The target is the ferredoxin subunit of a non-heme iron oxygenase from Betaproteobacteria.

Target sequence: MNTNWTDLMPLTDSFEGEVVRVELANKNLAIYQINGKVYCTDNQCTHGNALLSDGVIDGYEIECPFHQGRFDIRDGRVMCDPAEKALKSYPILIKEDRIWVDLN

Starting minibinder: QPSYELLRVPFREIVIIARLSRPLSKEEAQRVRRNLKRSLVAAGAEDLTPEEARALVEAALRAAGVPDARVEDIEVGPNAGTFRVR

Predicted starting complex, target first:
Amino acid sequence: MNTNWTDLMPLTDSFEGEVVRVELANKNLAIYQINGKVYCTDNQCTHGNALLSDGVIDGYEIECPFHQGRFDIRDGRVMCDPAEKALKSYPILIKEDRIWVDLN
Amino acid sequence: QPSYELLRVPFREIVIIARLSRPLSKEEAQRVRRNLKRSLVAAGAEDLTPEEARALVEAALRAAGVPDARVEDIEVGPNAGTFRVR
């Protein structure tokens, strides 16, 4: 296994209760902060053509903006219809006031 | 317990930044942010004038039960939350 952390963004640009978009060459990621902890999933909703960074956070769930499917932000699992496929979630490392991700 | 004087809400290609007349508690800020984002989704908002953004933020404050937190300053700018990694 490669120890391959990708530097995404300053921690100071992630805020409690917000979700923001981070675009990489081959991935579009959503970065969330909930109760002082940072999480990361794919940003593309698995149900449709929507970005989760435009959706609504409710507790530990993210609601897709178009079809109101919900996913658990911590592990990407499906919480309600019409979502059927889990989001991929990624480990986060906070180092030197920056957010790093393990993209596998 | 963190509190908010500056309410920052990114949405699509814009970010709304509102300076409020008082700080909000964490719980108040979450309610306002949720209400505002739901309004933005419902409206299909892709661009807003500061005047339109002010109206939406004020409505979100009322719906969250904190109309005493008045908007003192408002800005709509590009969503700088997009980062590129090389």
């Amino acid at each position: 296994m490669n120890t391959n952390w990708t530097d995404l963004m300053p921690l100071t640009d992630s805020f409690e209760g917000e979700v923001v978009r981070v675009e990489l060459a081959n991935k579009n990621l959503a970065i969330y902060q909930i109760n002082g902890k940072v999480y990361c999933t794919d940003n593309q909703c698995t149900h449709g053509n929507a970005l989760l960074s435009d959706g609504v956070i409710d507790g530990y769930e993210i609601e897709c903006p178009f079809h109101q499917g919900r996913f658990d932000i911590r592990d990407g699992r499906v919480m309600c219809d019409p979502a059927e496929k889990a989001l991929k979630s990624y480990p986060i490392l906070i180092k030197e006031d920056r957010i790093w991700v393990d993209l596998n | 317990q963190p509190s908010y004087e500056l309410l920052r809400v990114p949405f699509r290609e814009i970010v709304i930044i509102a300076r409020l007349s008082r700080p909000l508690s964490k719980e108040e800020a979450q309610r306002v942010r949720r209400n505002l984002k739901r309004s933005l989704v419902a409206a299909g908002a892709e661009d807003l004038t500061p005047e339109e953004a002010r109206a939406l933020v004020e409505a979100a404050l009322r719906a969250a039960g904190v109309p005493d937190a008045r908007v003192e300053d408002i800005e709509v700018g590009p969503n700088a939350g997009t980062f590129r990694v090389r």

Every structure and outcome here reflects how a prediction model sees the interface, and none was measured in a lab.

The first mutant is K37R. The binder's K37, on its first helix, hydrogen-bonds to the backbone of target S53 and G55 and rests against G55. The change is computed to be highly unfavorable, and the model can no longer place the binder reliably. Arginine keeps the charge, so the likely problem is shape: its broad, flat tip may not fit where lysine's compact amine meets the backbone.

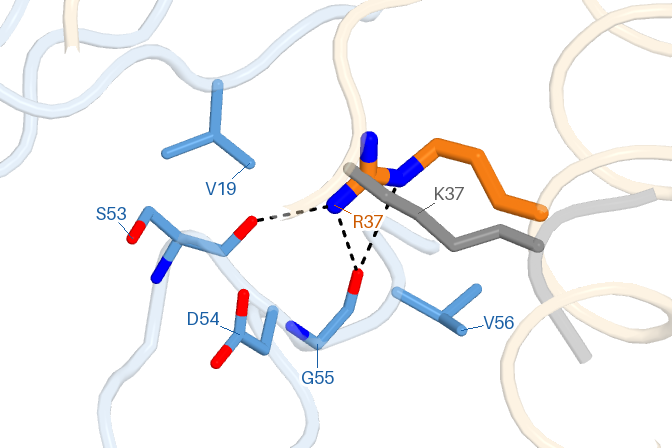
K37R near target S53, G55 and V56, with the old side chain in gray, the new one in orange and target residues in blue. Throughout, dashed lines are the polar contacts of just the one model drawn; a bond that most other predictions lack is treated as absent in the text.

Still on the starting design, Y4W/F11Y alters a loop tyrosine with no stable contact and a first-strand phenylalanine that lies against target D54. The pair is predicted to be harmless, though no help. W4 reaches target E16, and Y11 stays on D54, suggesting that the ring makes this contact with or without a hydroxyl.

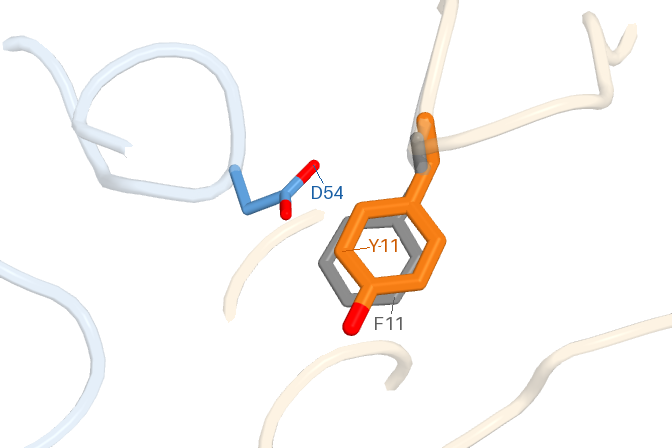
F11Y beside target D54.

R8K/F11E changes that phenylalanine along with binder R8, which leans on target F15 and forms a salt bridge with E18. This mutant underperforms badly in silico, and its binding mode becomes uncertain. Glutamate would put a negative charge beside D54, while lysine lacks arginine's flat surface for lying on a ring. Either could be responsible.

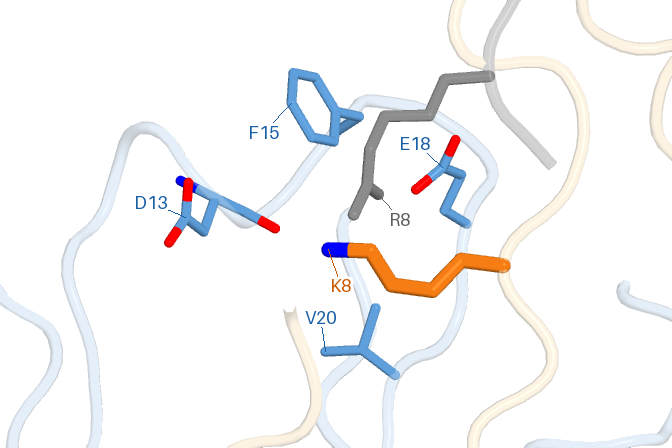
R8K, laid onto the earlier design's pose, near target D13, F15, E18 and V20.

In R12M/K26F, two positive residues become hydrophobic. The binder's loop residue R12 makes backbone hydrogen bonds to target R21 and D54 and a salt bridge to D54; helical K26 pairs with target E16 and hydrogen-bonds to N35. Predicted binding hardly moves. M12 keeps the backbone bond to D54, F26 settles against E16 and G17, and binder Y4 and Q30 find target backbone. These new contacts may offset the lost salt bridges.

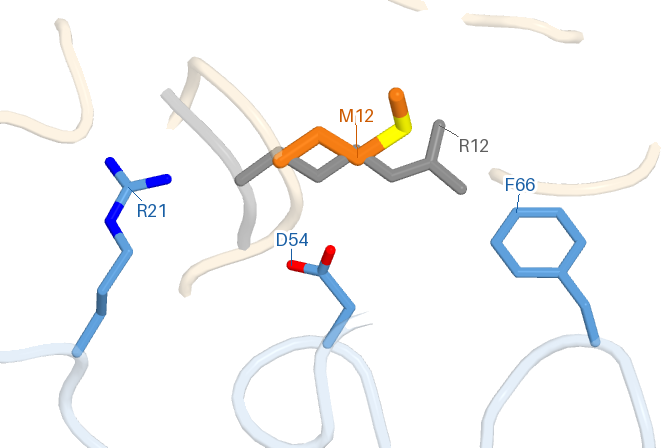
R12M with target R21, D54 and F66.

Next is P10R, replacing a proline in the binder's first strand that touches target E18. The mutant is expected to be a stronger binder and becomes the current lead. R10 forms a salt bridge with E18 and lies against V20, although binder R12 loses its salt bridge and its bond to R21. Arginine probably suits this spot because it offers both a charge for the acid and a long stem for the valine.

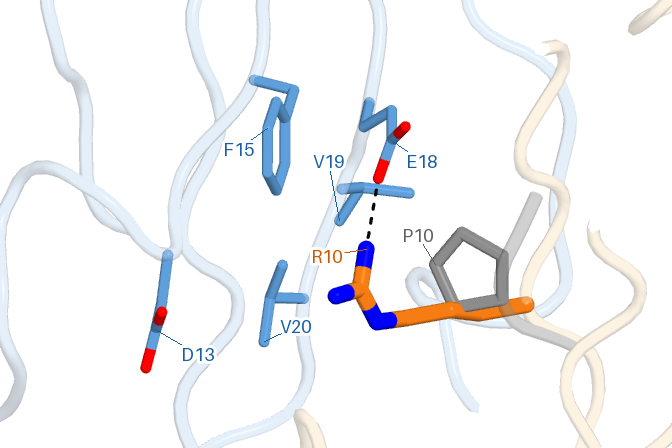
P10R among target D13, F15, E18, V19 and V20.

Q30E/K37R makes two changes in the lead's first helix, where Q30 grazes target G17 and I57, and K37 still bonds to the backbone of S53 and G55. The combination is predicted to be harmful, leaving no dependable docked structure. K37R was damaging alone, so it is the likelier cause, and little can be said about E30.

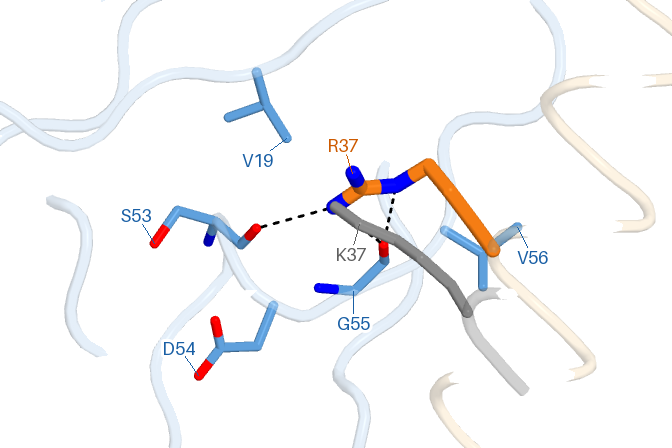
K37R beside target S53, D54, G55 and V56.

K37S/F83N shortens the same lysine and replaces F83, which extends from the binder's last strand onto target M9, P10 and D13. A weaker binder is expected, and again the model is unsure where it sits. Serine is probably too short to reach lysine's partners, and asparagine gives up a broad hydrophobic surface, but their effects cannot be separated.

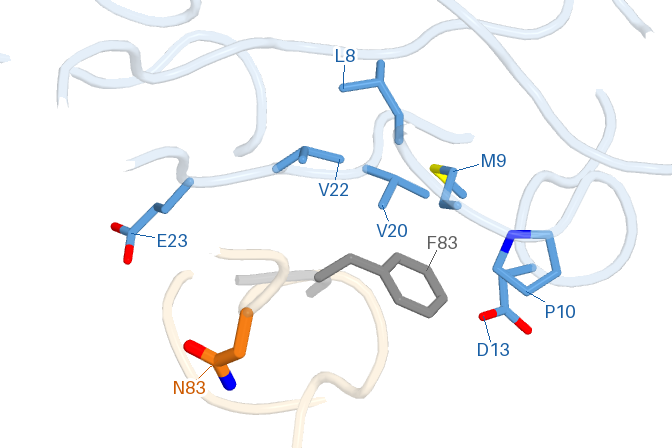
F83N near target L8, M9, P10, D13, V20, V22 and E23.

R8Y/R84F swaps two strand arginines for aromatics. In the lead, R8 contacts target F15 and E18, and R84 makes a salt bridge with target E23. The computed effect is strongly unfavorable, with no trustworthy placement of the binder. Removing positive charges from an acidic neighborhood is a plausible cause, although the earlier mutant containing R8K suggests that shape could matter too.

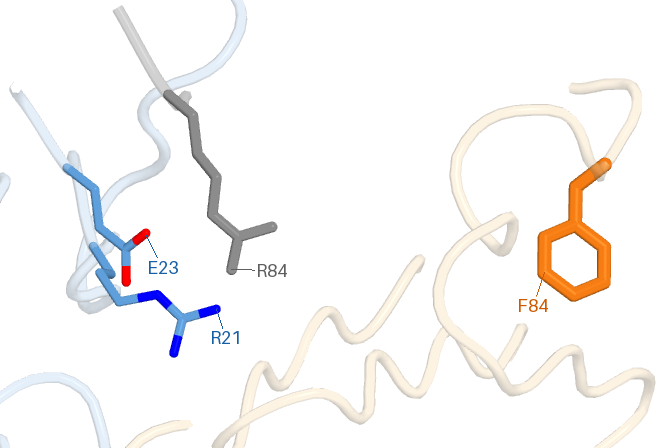
R84F, laid onto the earlier design's pose, with target R21 and E23.

V41I/V66L enlarges two binder valines. V41, on the first helix, only brushes target D54 and P65, and V66 is in a loop with no regular target contact. This mutant outperforms the current lead by a wide margin in silico and takes its place. I41 rests against P65, while L66 stays off the interface. Elsewhere, binder Y4 reaches target E16, R34 reaches I57, and R12 regains its backbone bond to R21. Isoleucine's extra carbon may fill a gap beside the proline, but L66 could also contribute from within the binder.

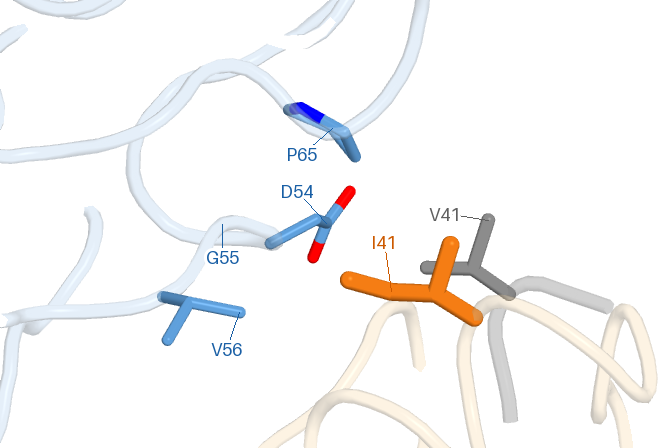
V41I with target D54, G55, V56 and P65.

I17V/V85R trims a second-strand residue that makes no lasting target contact and replaces V85, which sits on target L24 from the last strand. The changes are predicted to be harmful. R85 finds no consistent partner and the binder shifts: R8 and R12 gain salt bridges, but R12's backbone bonds and K26's contact with target E16 disappear. A charged side chain likely suits the leucine poorly, though I17V may share the blame.

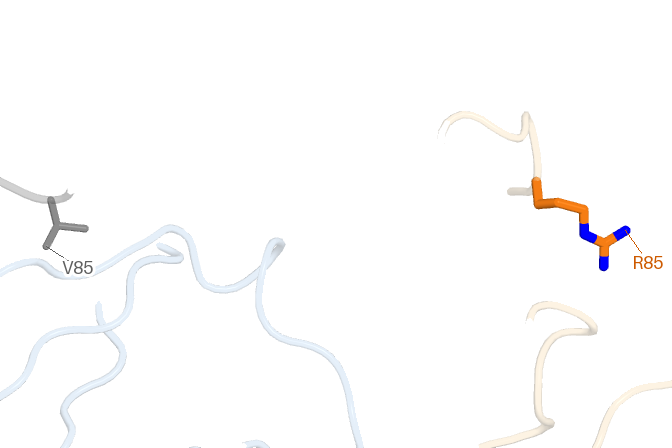
V85R, with the old binder laid onto the new pose and no target residue close enough to draw.

E13D/V15L shortens the binder's loop glutamate, which pairs with target R21, and enlarges a second-strand valine that has no persistent contact. The result is computed to be neutral, so the lead stays. The new aspartate keeps the salt bridge, suggesting that either acid will do, and L15 makes no firm contact. Binder R8 gains a salt bridge to E18, while R12 and K37 lose their bonds to R21 and S53, respectively.

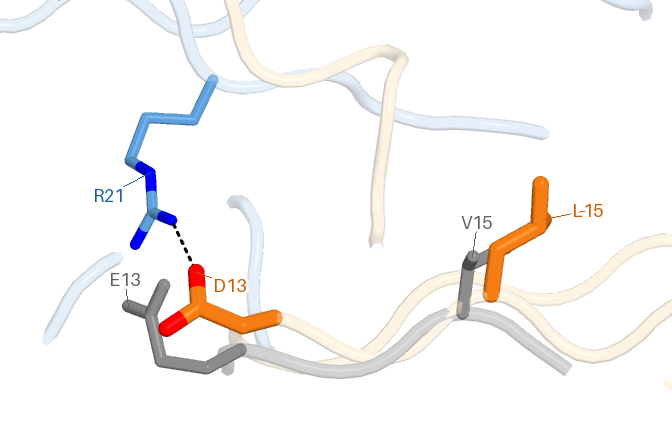
E13D/V15L with target R21.

In R38Q/F83R, the binder's helical R38 starts out against target V56, paired with E63 but close to the like-charged R70. F83 lies on target M9 and D13. This mutant is expected to bind more weakly. Q38 only skims V56, R83 only skims E23, and binder R34 leaves I57. Both sites lose packing, which probably outweighs any relief from repulsion by R70.

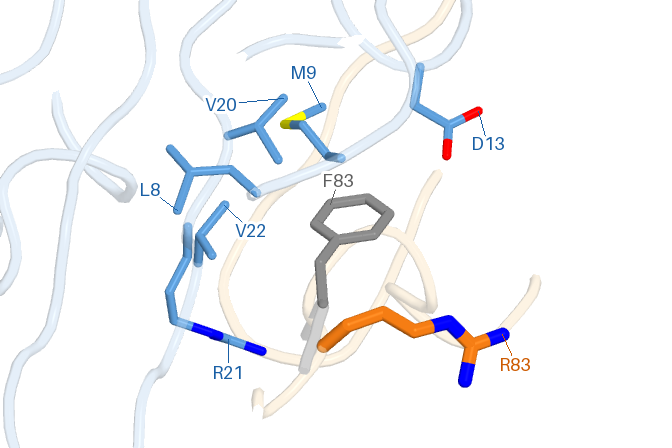
F83R near target L8, M9, D13, V20, R21 and V22.

R12Q/R86I removes two loop arginines. R12 makes backbone bonds to target R21 and D54, whereas R86, at the binder's C-terminus, has no settled partner. In silico, the mutant performs about as well as the lead. Q12 keeps the bond to D54, I86 stays clear, and binder V85 gains a backbone bond with target E23. As with methionine, it seems the backbone at position 12 can do its job without arginine.

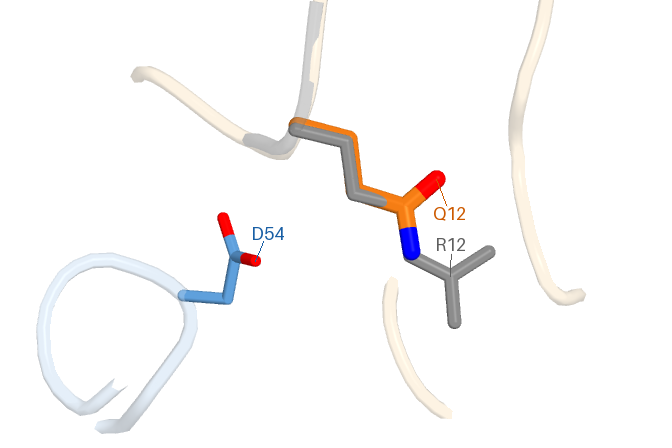
R12Q beside target D54.

V15L/G77V changes residues in the binder's second and third strands, neither in regular contact with the target. The pair is predicted to be helpful and becomes the current lead. L15 now touches target F15. Binder R10 also meets that ring and bonds to the backbone of target D13, and F83 gains a backbone bond with R21, while R12 loses one. V77 stays off the interface, but valine favors strands far more than glycine does and may steady the sheet. V15L brought no gain alongside E13D, so the benefit cannot be assigned to leucine alone.

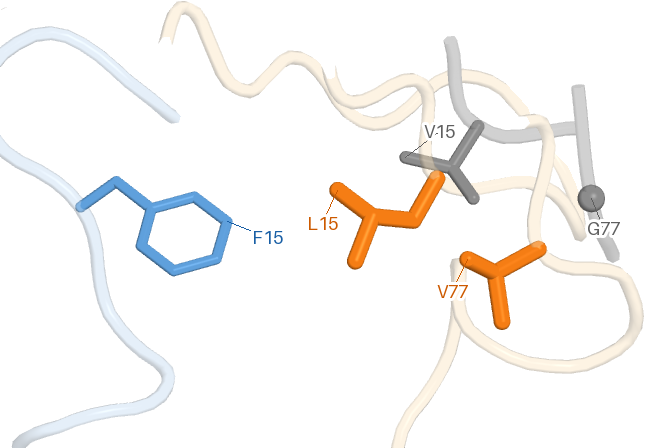
V15L/G77V with target F15.

R10E/R12Y replaces R10, which spans target F15 and V20 and bonds to the D13 backbone, and R12, whose backbone bonds to target D54. A much weaker binder is expected. E10 makes only glancing contacts, and Y12 lies against D54 with its backbone bond now going to R21. Binder L15, K26 and R34 lose contacts as well. Since position 12 has tolerated other changes, reversing the charge near target D13 and E18 is the likelier culprit, though tyrosine's bulk may add to it.

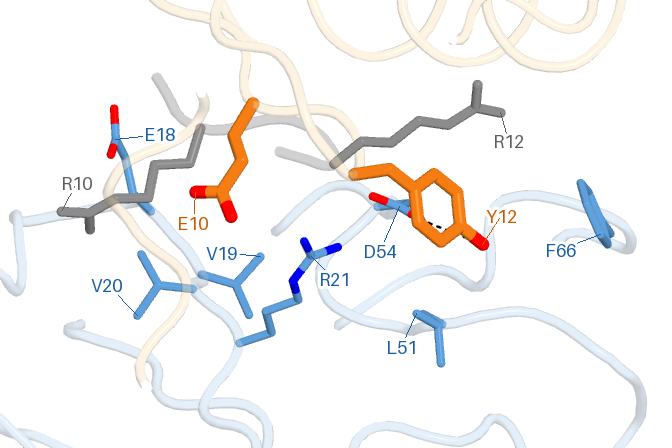
R10E/R12Y among target E18, V19, V20, R21, L51, D54 and F66.

F11Y/K26V revisits the binder's F11, on target D54, and K26, which touches target E16 and hydrogen-bonds to N35. The changes are predicted to make little difference and are not kept. Y11 holds its contact, V26 hardly reaches E16, and binder R34 gains a salt bridge with target D58. With phenylalanine also tolerated there, position 26 appears not to depend on lysine.

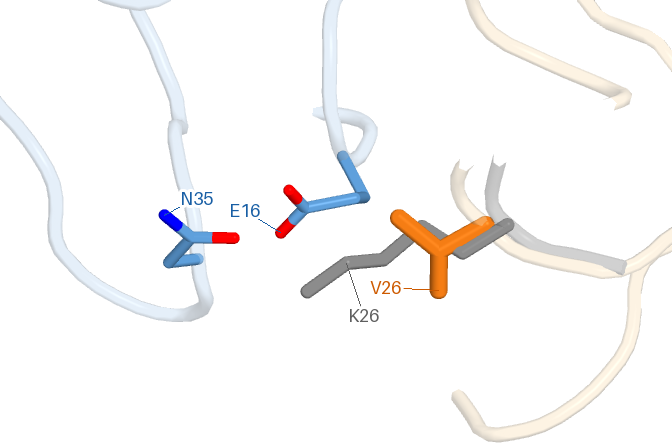
K26V near target E16 and N35.

The best design overall is the lead carrying P10R/V15L/V41I/V66L/G77V. It has a confidently modelled interface and is expected to be a much stronger binder than the start.

Final sequence: QPSYELLRVRFREILIIARLSRPLSKEEAQRVRRNLKRSLIAAGAEDLTPEEARALVEAALRAAGLPDARVEDIEVVPNAGTFRVR

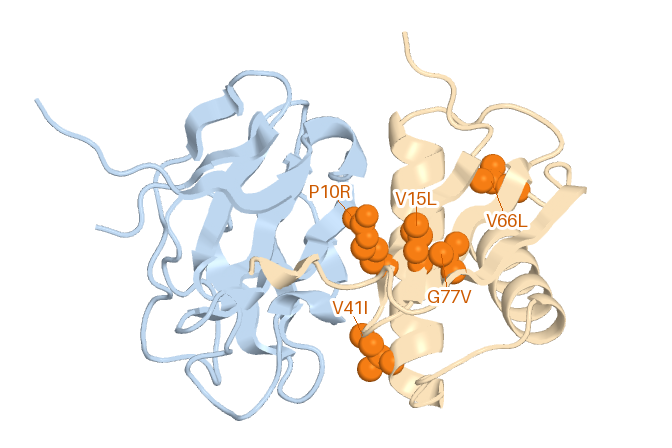
The final complex, with the target in pale blue, the binder in pale orange and side chains that differ from the start as orange spheres.

On the binder's first helix, the predictions favor lysine at 37, bonding to the backbone of target S53 and G55; even arginine is a poor substitute. Nearby, they favor a hydrophobic residue such as I41 against target P65, with the long side chains of R34 and R38 covering V56. Around target F15 and V20, the preference is for arginine at binder position 10, accompanied by R8 and L15. The last strand pairs its backbone with target R21 and E23, and does best with aromatic F83 over M9 and V20, positive R84 by E23, and nonpolar V85 on L8 and L24. Much of this evidence comes from paired changes, as does the case for L66 and V77 away from the interface.

The models allow more freedom at binder positions 12 and 26, and accept either phenylalanine or tyrosine at 11 and either acid at 13. They argue against acids at 10 or 11, which face acidic target residues, against replacing R8 or K37, and against polar or charged side chains at 83 and 85.